A glutamate on a helix of the target stands out at this site, with three side chains of the starting nanobody gathered around it. The target is an RNA polymerase sigma-70 region 4 domain-containing protein from an unclassified Caudoviricetes phage. All structures and binding outcomes here are model predictions, and experiments could show otherwise.

Target sequence: MTSQEKKQYLSQYLYICDEIEDLLHDLEEWYTIAGKVTASYSGTPGGGSSDKLNSVVAKILEIKDSCAERLERMEGLKHSIEQAVASVDEIELKRILRRRYIRGWNFQQIADSLNYSYRQVTRLHGIALRKVDENLLI

Starting nanobody: EVQLVESGGGLVQAGGSLGLSCSASGLTSRILAMGWYRQAPGKQREFVARIYVIGVTYYADTVKGRFTISRDNAKNTVYLQMNSLKPEDTAVYYCSSETLSNEEYWGQGTLVTVSS

In silico complex, binder last:
């Protein structure tokens, strides 16, 4: 694998975390909608209210199913990425990879935390990617 | 400040059962998951169980079918019901919390001893 291909693989965990966050936000909004529909339904019976409630429930279940799928993928990716980071022997390179691909810090945050320059972090990051065992990225 | 407090540890005979609980307090908004890890003497800390905010659960293979994780949706409290305990389950059990920002918080641990 090229370093760019390794970078893209390692970034999948953070991408899935972002997707899960968006899904949880959507779910919260739909629970609010469901609460409003339920209050309206109990006060004014009618076929339209029943259809709306069924539609809202169906949407909530759809979002929960999507979230569960991504959580399963996230668990697998986290495990794979943690093993790949552990394969790099040099402690400083491990620290950069973990902060970047597990904690989700940008290079400036990593630089500040390690008391390195931005350029030093990007250079060490490039070295770290070359040392990642690609056989652990499956 | 987030604080995780475990309780329920103790001494139990092999084949017995024990329930652990963990309460989170402080800035606990945006919790993604809560879970349990354990560390036996001379060993590395290992994953036991995790429950996500939507109710999805994961278990280590070594505890599947014997341990059950659950949460109280209203209280940021997680429970671990441990049944059919074995001497190899003896460890310090740590509560953990993971946020959507991939921040991890840990409790101080509670000792579980399973005698043969």
């Amino acid at each position: 694998m090229t370093s760019q291909e390794k970078k893209q693989y390692l970034s999948q965990y953070l991408y899935i975390c972002d997707e899960i966050e968006d899904l949880l936000h959507d779910l919260e909004e739909w629970y609010t909608i469901a609460g409003k529909v339920t209050a309206s339904y109990s006060g004014t019976p009618g076929g339209g209210s029943s259809d709306k409630l069924n539609s809202v429930v169906a949407k909530i279940l759809e979002i929960k199913d999507s979230c569960a799928e991504r959580l399963e993928r996230m668990e697998g990716l986290k495990h794979s990425i943690e093993q790949a980071v552990a394969s790099v022997d040099e402690i400083e390179l491990k620290r950069i990879l973990r902060r970047r691909y597990i904690r989700g810090w940008n290079f400036q945050q990593i630089a500040d935390s390690l008391n390195y320059s931005y350029r030093q972090v990007t250079r060490l990051h490039g070295i770290a990617l070359r040392k990642v065992d690609e056989n652990l990225l499956i | 400040e987030v604080q995780l407090v475990e309780s329920g540890g103790g001494l139990v005979q092999a084949g017995g059962s024990l329930g652990l609980s963990c309460s989170a307090s402080g800035l606990t908004s945006r919790i993604l998951a809560m879970g349990w890890y354990r560390q036996a003497p001379g060993k590395q800390r290992e994953f036991v169980a995790r429950i996500y905010v939507i109710g999805v659960t994961y278990y280590a293979d070594t505890v599947k079918g014997r341990f059950t994780i659950s949460r109280d949706n209203a209280k940021n409290t997680v429970y671990l019901q441990m049944n059919s305990l074995k001497p190899e389950d003896t460890a310090v059990y740590y509560c953990s919390s993971e946020t959507l920002s991939n921040e991890e918080y840990w409790g101080q641990g509670t000792l579980v001893t399973v005698s043969s």

Numbering runs sequentially along each chain, without an antibody scheme. The glutamate is the target's E75, met by the binder's R50, Y52 and Y58 in CDR2. That loop also lies against target L24, C67, A68, L71 and M74, while CDR3 reaches Y13, E21, L24 and K78. Each trial edits the parent, the best binder so far, and is compared with it.

In trial 1, the binder with Y to F at position 52, in CDR2, is expected to bind less avidly than the parent. The tyrosine rests on target L71, M74 and E75 and hydrogen-bonds to E75. The variant cannot be placed reliably, but phenylalanine lacks only the hydroxyl, which suggests that this bond matters.

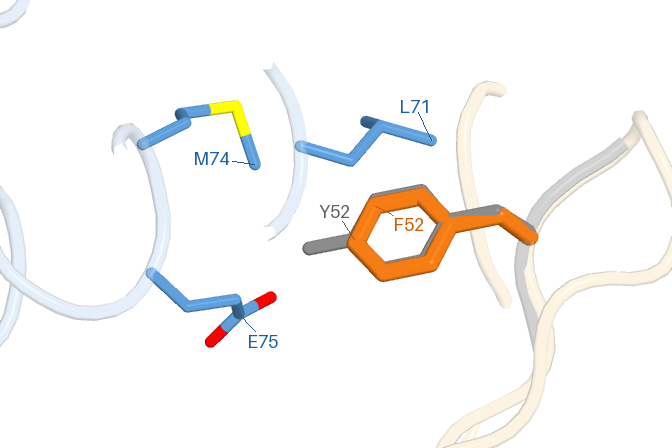
Y to F at position 52 beside target L71, M74 and E75, with the old side chain gray, the new one orange and target residues blue. Each close-up shows one of several predicted models, with close polar atoms joined by dashes; the text follows the consensus of the predictions, so the two can differ.

Trial 2 evaluates Y to R at position 52, and the result is a looser predicted binder than the parent. Arginine could in principle pair with target E75, but no dependable pose emerges. A flexible, charged chain is probably a poor substitute for a ring lying on L71 and M74.

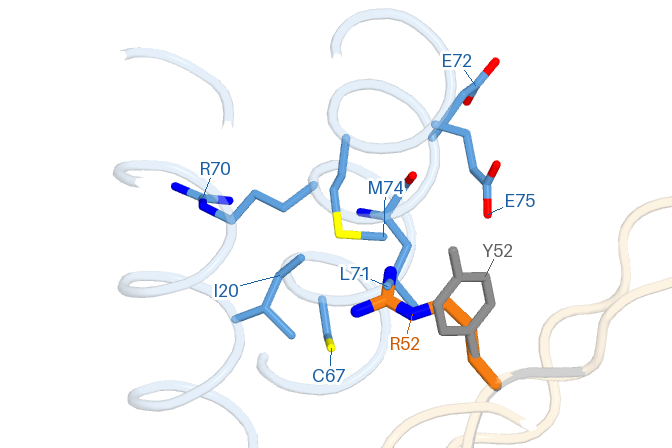
Y to R at position 52, laid onto the parent's pose near target L71, M74 and E75.

Trial 3 combines Y to R at position 52 and V to L at 56 in CDR2 with E to W at 98 and L to H at 100 in CDR3. The variant is modelled as a compromised binder. In the parent, V56 touches target A68 and L71, E98 bonds to Y13 and K78, and L100 meets E21 and L24. The new arrangement is uncertain, and since R52 is unfavorable alone, little can be said about the other edits.

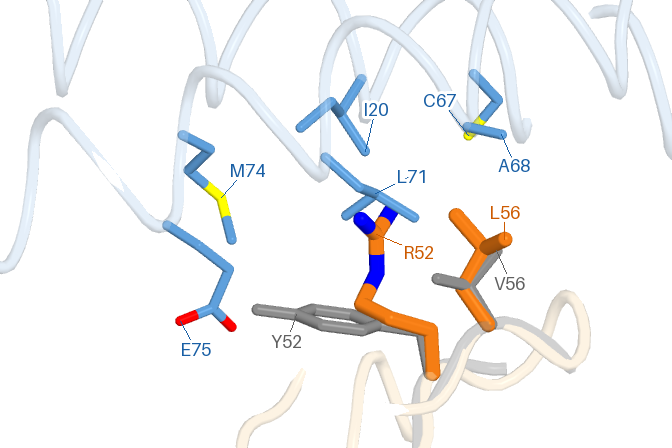
Y to R at position 52 and V to L at 56, laid onto the parent's pose near target A68, L71, M74 and E75.

If the binder is given Y to K at position 58, in CDR2, as in trial 4, it is predicted to bind better. The tyrosine's hydrogen bond to the backbone of target E72 gives way to a salt bridge with that residue, and contact with E75 remains. A positive charge plausibly suits these two glutamates. Meanwhile, binder L100 trades target L24 for I20, and binder N102 gains a hydrogen bond to K78. This variant becomes the parent.

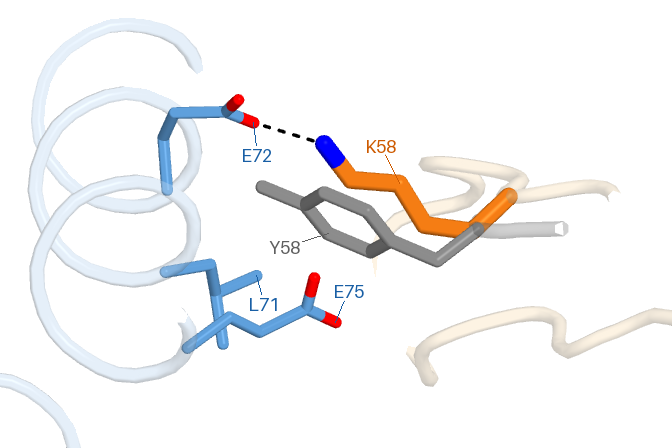
Y to K at position 58 beside target L71, E72 and E75.

In trial 5, the binder with I to L at position 54, G to D at 55, K to F at 58 and L to F at 100 is expected to bind far more avidly than the parent. The pose shifts. Binder L54 keeps target C67 but exchanges A68 and L71 for L24 and L27, and position 55 still has no steady contact. F58 gives up the salt bridge to lie across L71, E72 and E75, while F100 covers I20, E21 and L24, leaving C17.

Binder R30, R50 and V56 also pick up target L24, K78 and L71 respectively, and N102 loses its bond to K78. Better coverage of the leucine-rich surface may explain the gain, though no edit can be singled out. All four are carried forward.

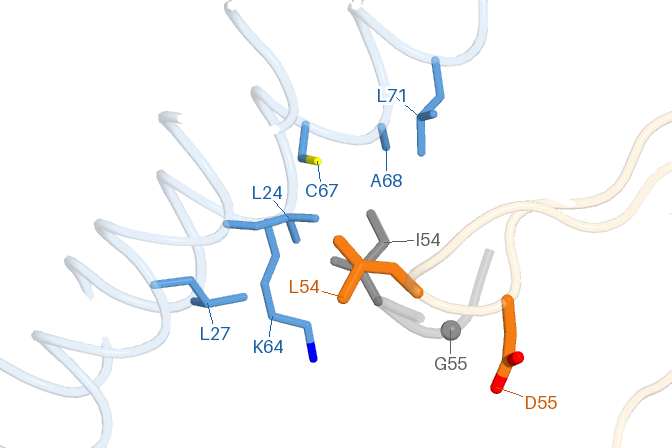
I to L at position 54 and G to D at 55, with target L24, L27, C67, A68 and L71.

Trial 6 evaluates L to I at position 54, F to Y at 58, E to V at 98 and, also in CDR3, S to G at 101, giving a much looser predicted binder. Binder I54 leaves target L24 and L27 for K64, A68 and L71, and Y58 retains only E75. V98 cannot make the glutamate's bonds to Y13 and K78, and binder R50 slips off K78 too. Position 101 has no steady partner either way. These losses probably add up.

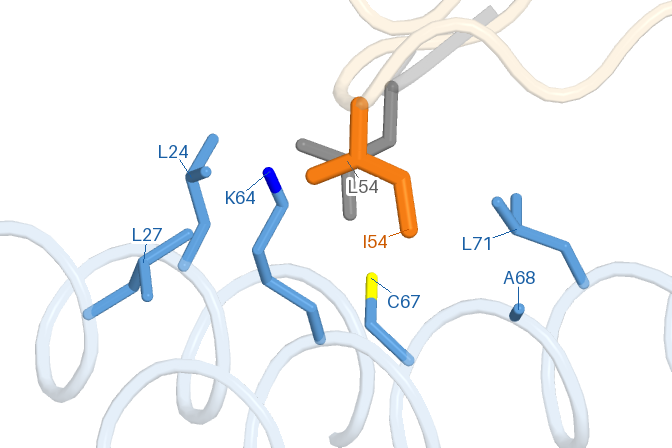
L to I at position 54 among target L24, L27, K64, C67, A68 and L71.

Trial 7 brings Y to K at position 52, F to L at 58 and F to K at 100, and the variant is modelled as a severely compromised binder. Three rings disappear, two from around target L71 and E75 and one from I20, E21 and L24. With no trustworthy pose, one can only infer that lysines near glutamates do not repay the lost packing.

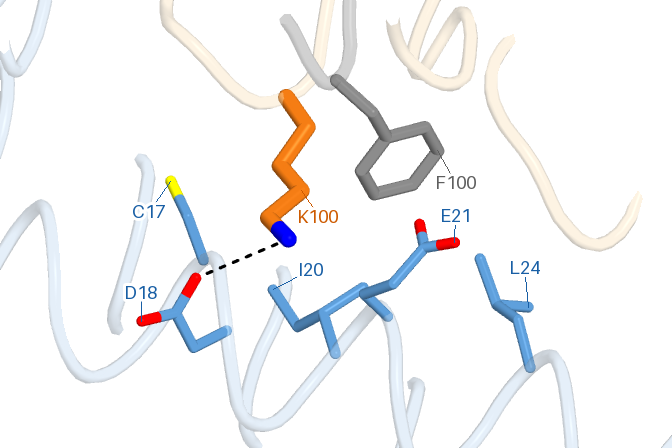
F to K at position 100 near target I20, E21 and L24.

Given trial 8's R to K at position 30 in CDR1, Y to F at 52, V to K at 53 and N to I at 102, the binder is predicted to bind far worse. In the parent, R30 forms a salt bridge with target E28, V53 sits against L24 and L71, and N102 meets R103 through packing and a backbone hydrogen bond. The variant's placement is unresolved. F52 is already unfavorable alone, and a charge between two leucines may add to the cost.

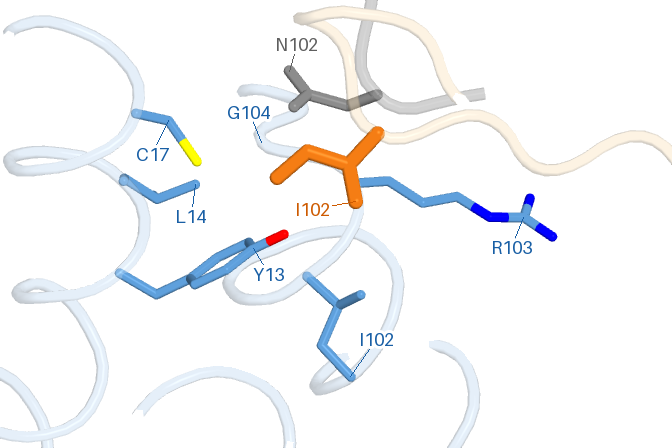
N to I at position 102 near target Y13, L14 and R103.

In trial 9, the binder with V to L at position 53, F to K at 58 and F to W at 100 is expected to bind far less avidly than the parent. Its contacts cannot be read with confidence. The larger side chains at 53 and 100 may crowd target L24, which both positions touch in the parent. K58 beats tyrosine in trial 4, but here it replaces phenylalanine in a different setting.

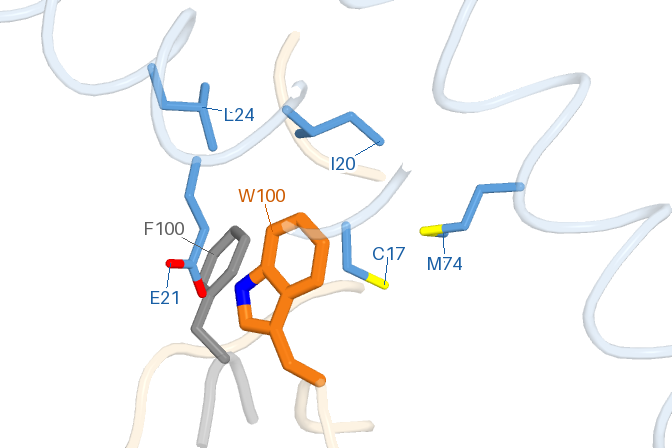
F to W at position 100 near target I20, E21 and L24.

Trial 10 evaluates V to A at position 56, and the result is predicted to be about as tight a binder as the parent. Alanine still touches target L71, although binder F58 loses its contact there. The valine's extra bulk seems dispensable. The parent is unchanged.

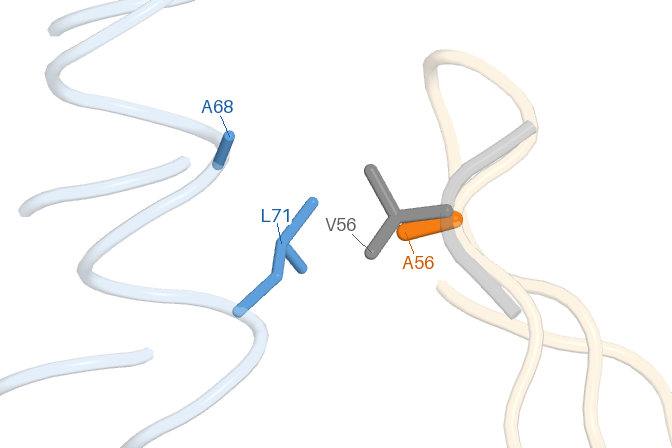
V to A at position 56 beside target A68 and L71.

Trial 11 joins Y to W at position 52, V to A at 56 and, in CDR3, E to Y at 104, and the variant is modelled as an improved binder. W52 keeps the tyrosine's packing and a hydrogen bond to target E75, presumably through its ring NH, and extends to Y13 and K78. Binder E104 lies close to the like-charged target E82, whereas Y104 hydrogen-bonds to K78 and rests on target I102. A56 still touches L71.

Binder L32 loosens from M74, F58 leaves L71, and N102 loses its backbone bond to R103. Since A56 alone changes little, the gain probably comes from W52, Y104 or both. All three edits enter the parent.

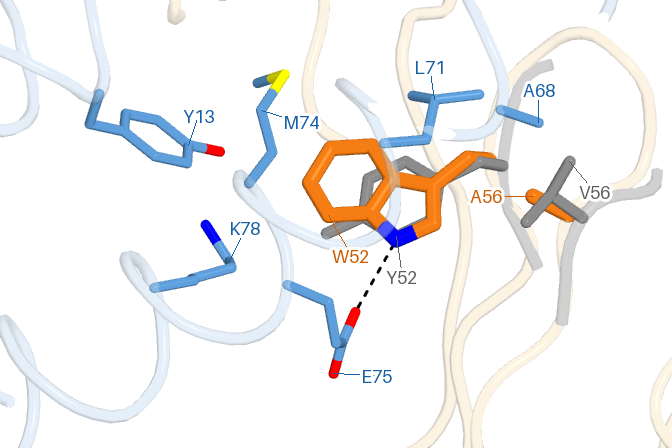
Y to W at position 52 and V to A at 56, with target Y13, L71, M74, E75 and K78.

If the binder receives trial 12's R to Y at position 30 and L to I at 32 in CDR1, plus F to G at 100 and N to S at 102, it is predicted to bind far worse. Y30 keeps target L24 but loses the E28 salt bridge, and position 32 remains marginal. G100 only grazes E21, leaving I20 and L24, while S102 keeps R103 but loses L14. Binder Y104 also lets go of K78 and I102. Removing the ring at 100 is a plausible contributor among several.

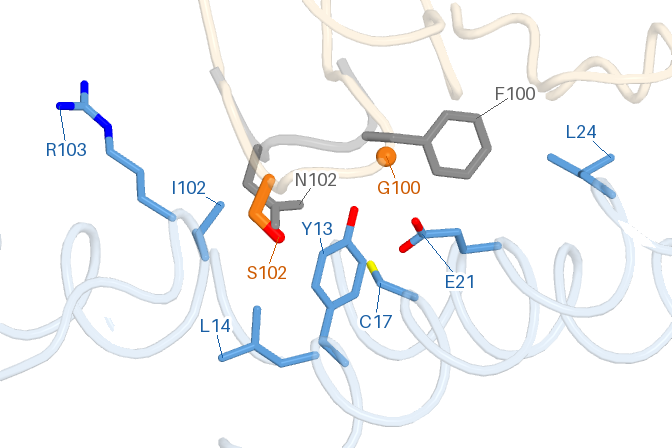
N to S at position 102 and F to G at 100, with target L14, E21, L24 and R103.

In trial 13, the binder with R to L at position 30, L to G at 32, L to I at 54 and Y to N at 104 is expected to bind far less avidly than the parent. L30 only brushes target E28, G32 and N104 find no steady partner, and I54 again abandons L24 and L27. The pose shifts, bringing binder I31 onto L24 and H25 but taking framework F47 off H79 and W52 off Y13. Binder R50 goes from packing on K78 to a probably repulsive approach.

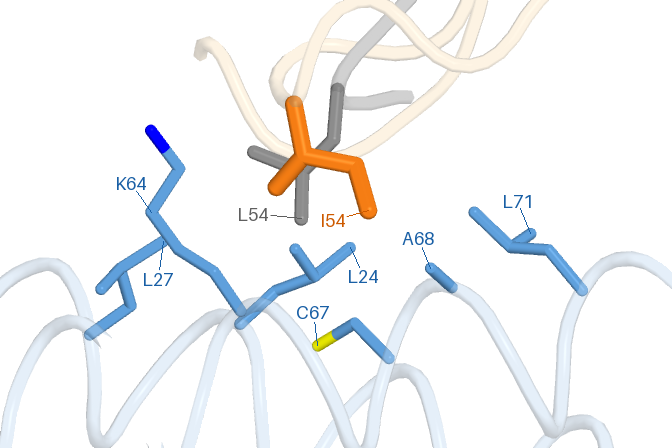
L to I at position 54 among target L24, L27, C67, A68 and L71.

Trial 14 evaluates V to L at position 53, A to M at 56, F to W at 58 and E to W at 98, yielding a much looser predicted binder. No convincing pose is found. Every edit adds bulk, three of them around target L71 and E72, and W98 removes the charge that pairs with K78. Crowding and the lost salt bridge are both possible causes.

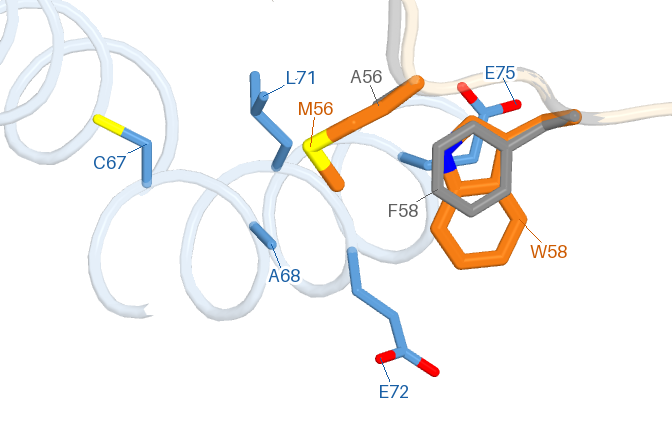
F to W at position 58 and A to M at 56, laid onto the parent's pose near target L71, E72 and E75.

Trial 15 makes L to I at position 32, F to Y at 58, E to D at 98 and Y to F at 104, and the variant is modelled as a compromised binder. It docks differently. Binder Y58 moves from target E72 and E75 to H25 and E28, and I32 meets K64. D98 bonds to Y31 and K64 in place of Y13 and K78, and F104 merely skims Y31. The shorter acid and missing hydroxyl may weaken the hold on K78, though the edits are not separated.

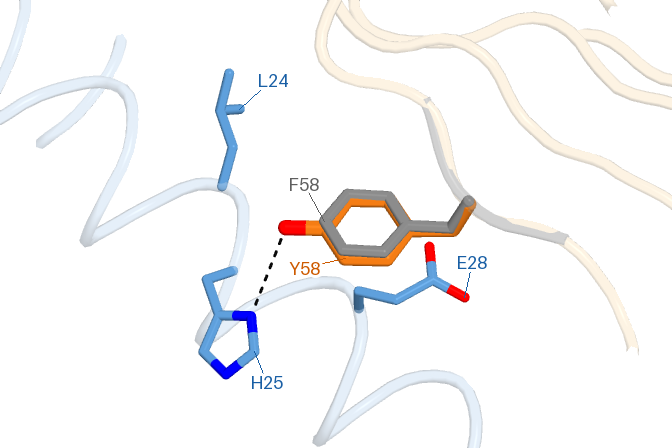
F to Y at position 58, with the old binder laid onto the new pose near target L24, H25 and E28.

The best design overall comes from trial 11. It carries W52, L54, D55, A56, F58, F100 and Y104, has a confidently modelled interface, and is predicted to bind far better than the start.

Final nanobody: EVQLVESGGGLVQAGGSLGLSCSASGLTSRILAMGWYRQAPGKQREFVARIWVLDATFYADTVKGRFTISRDNAKNTVYLQMNSLKPEDTAVYYCSSETFSNEYYWGQGTLVTVSS

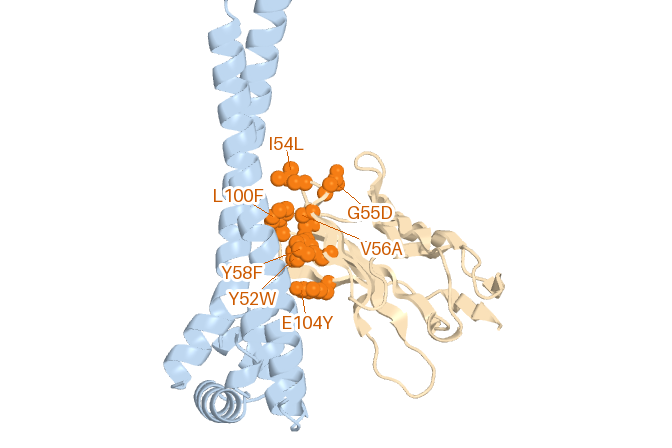
The final complex, with the target pale blue, the binder pale orange and side chains that differ from the start as orange spheres.

Against this target, the predictions favor hydrophobic packing bordered by polar bonds. Binder position 52 is the clearest case: it suits an aromatic ring that covers target L71 and M74 and donates a hydrogen bond to E75, as tyrosine and tryptophan do. Phenylalanine and arginine are best avoided there. Alanine suffices at 56.

On evidence from grouped edits, the predictions also favor V53, L54 and F100 around target L24, and F58 over E72 and E75. The polar border pairs binder R30 with E28, R50 with E75, E98 with Y13 and K78, and Y104 with K78. Combinations that remove the E98 or R30 charge, enlarge 53, restore isoleucine at 54 or replace F100 all fare worse in the models.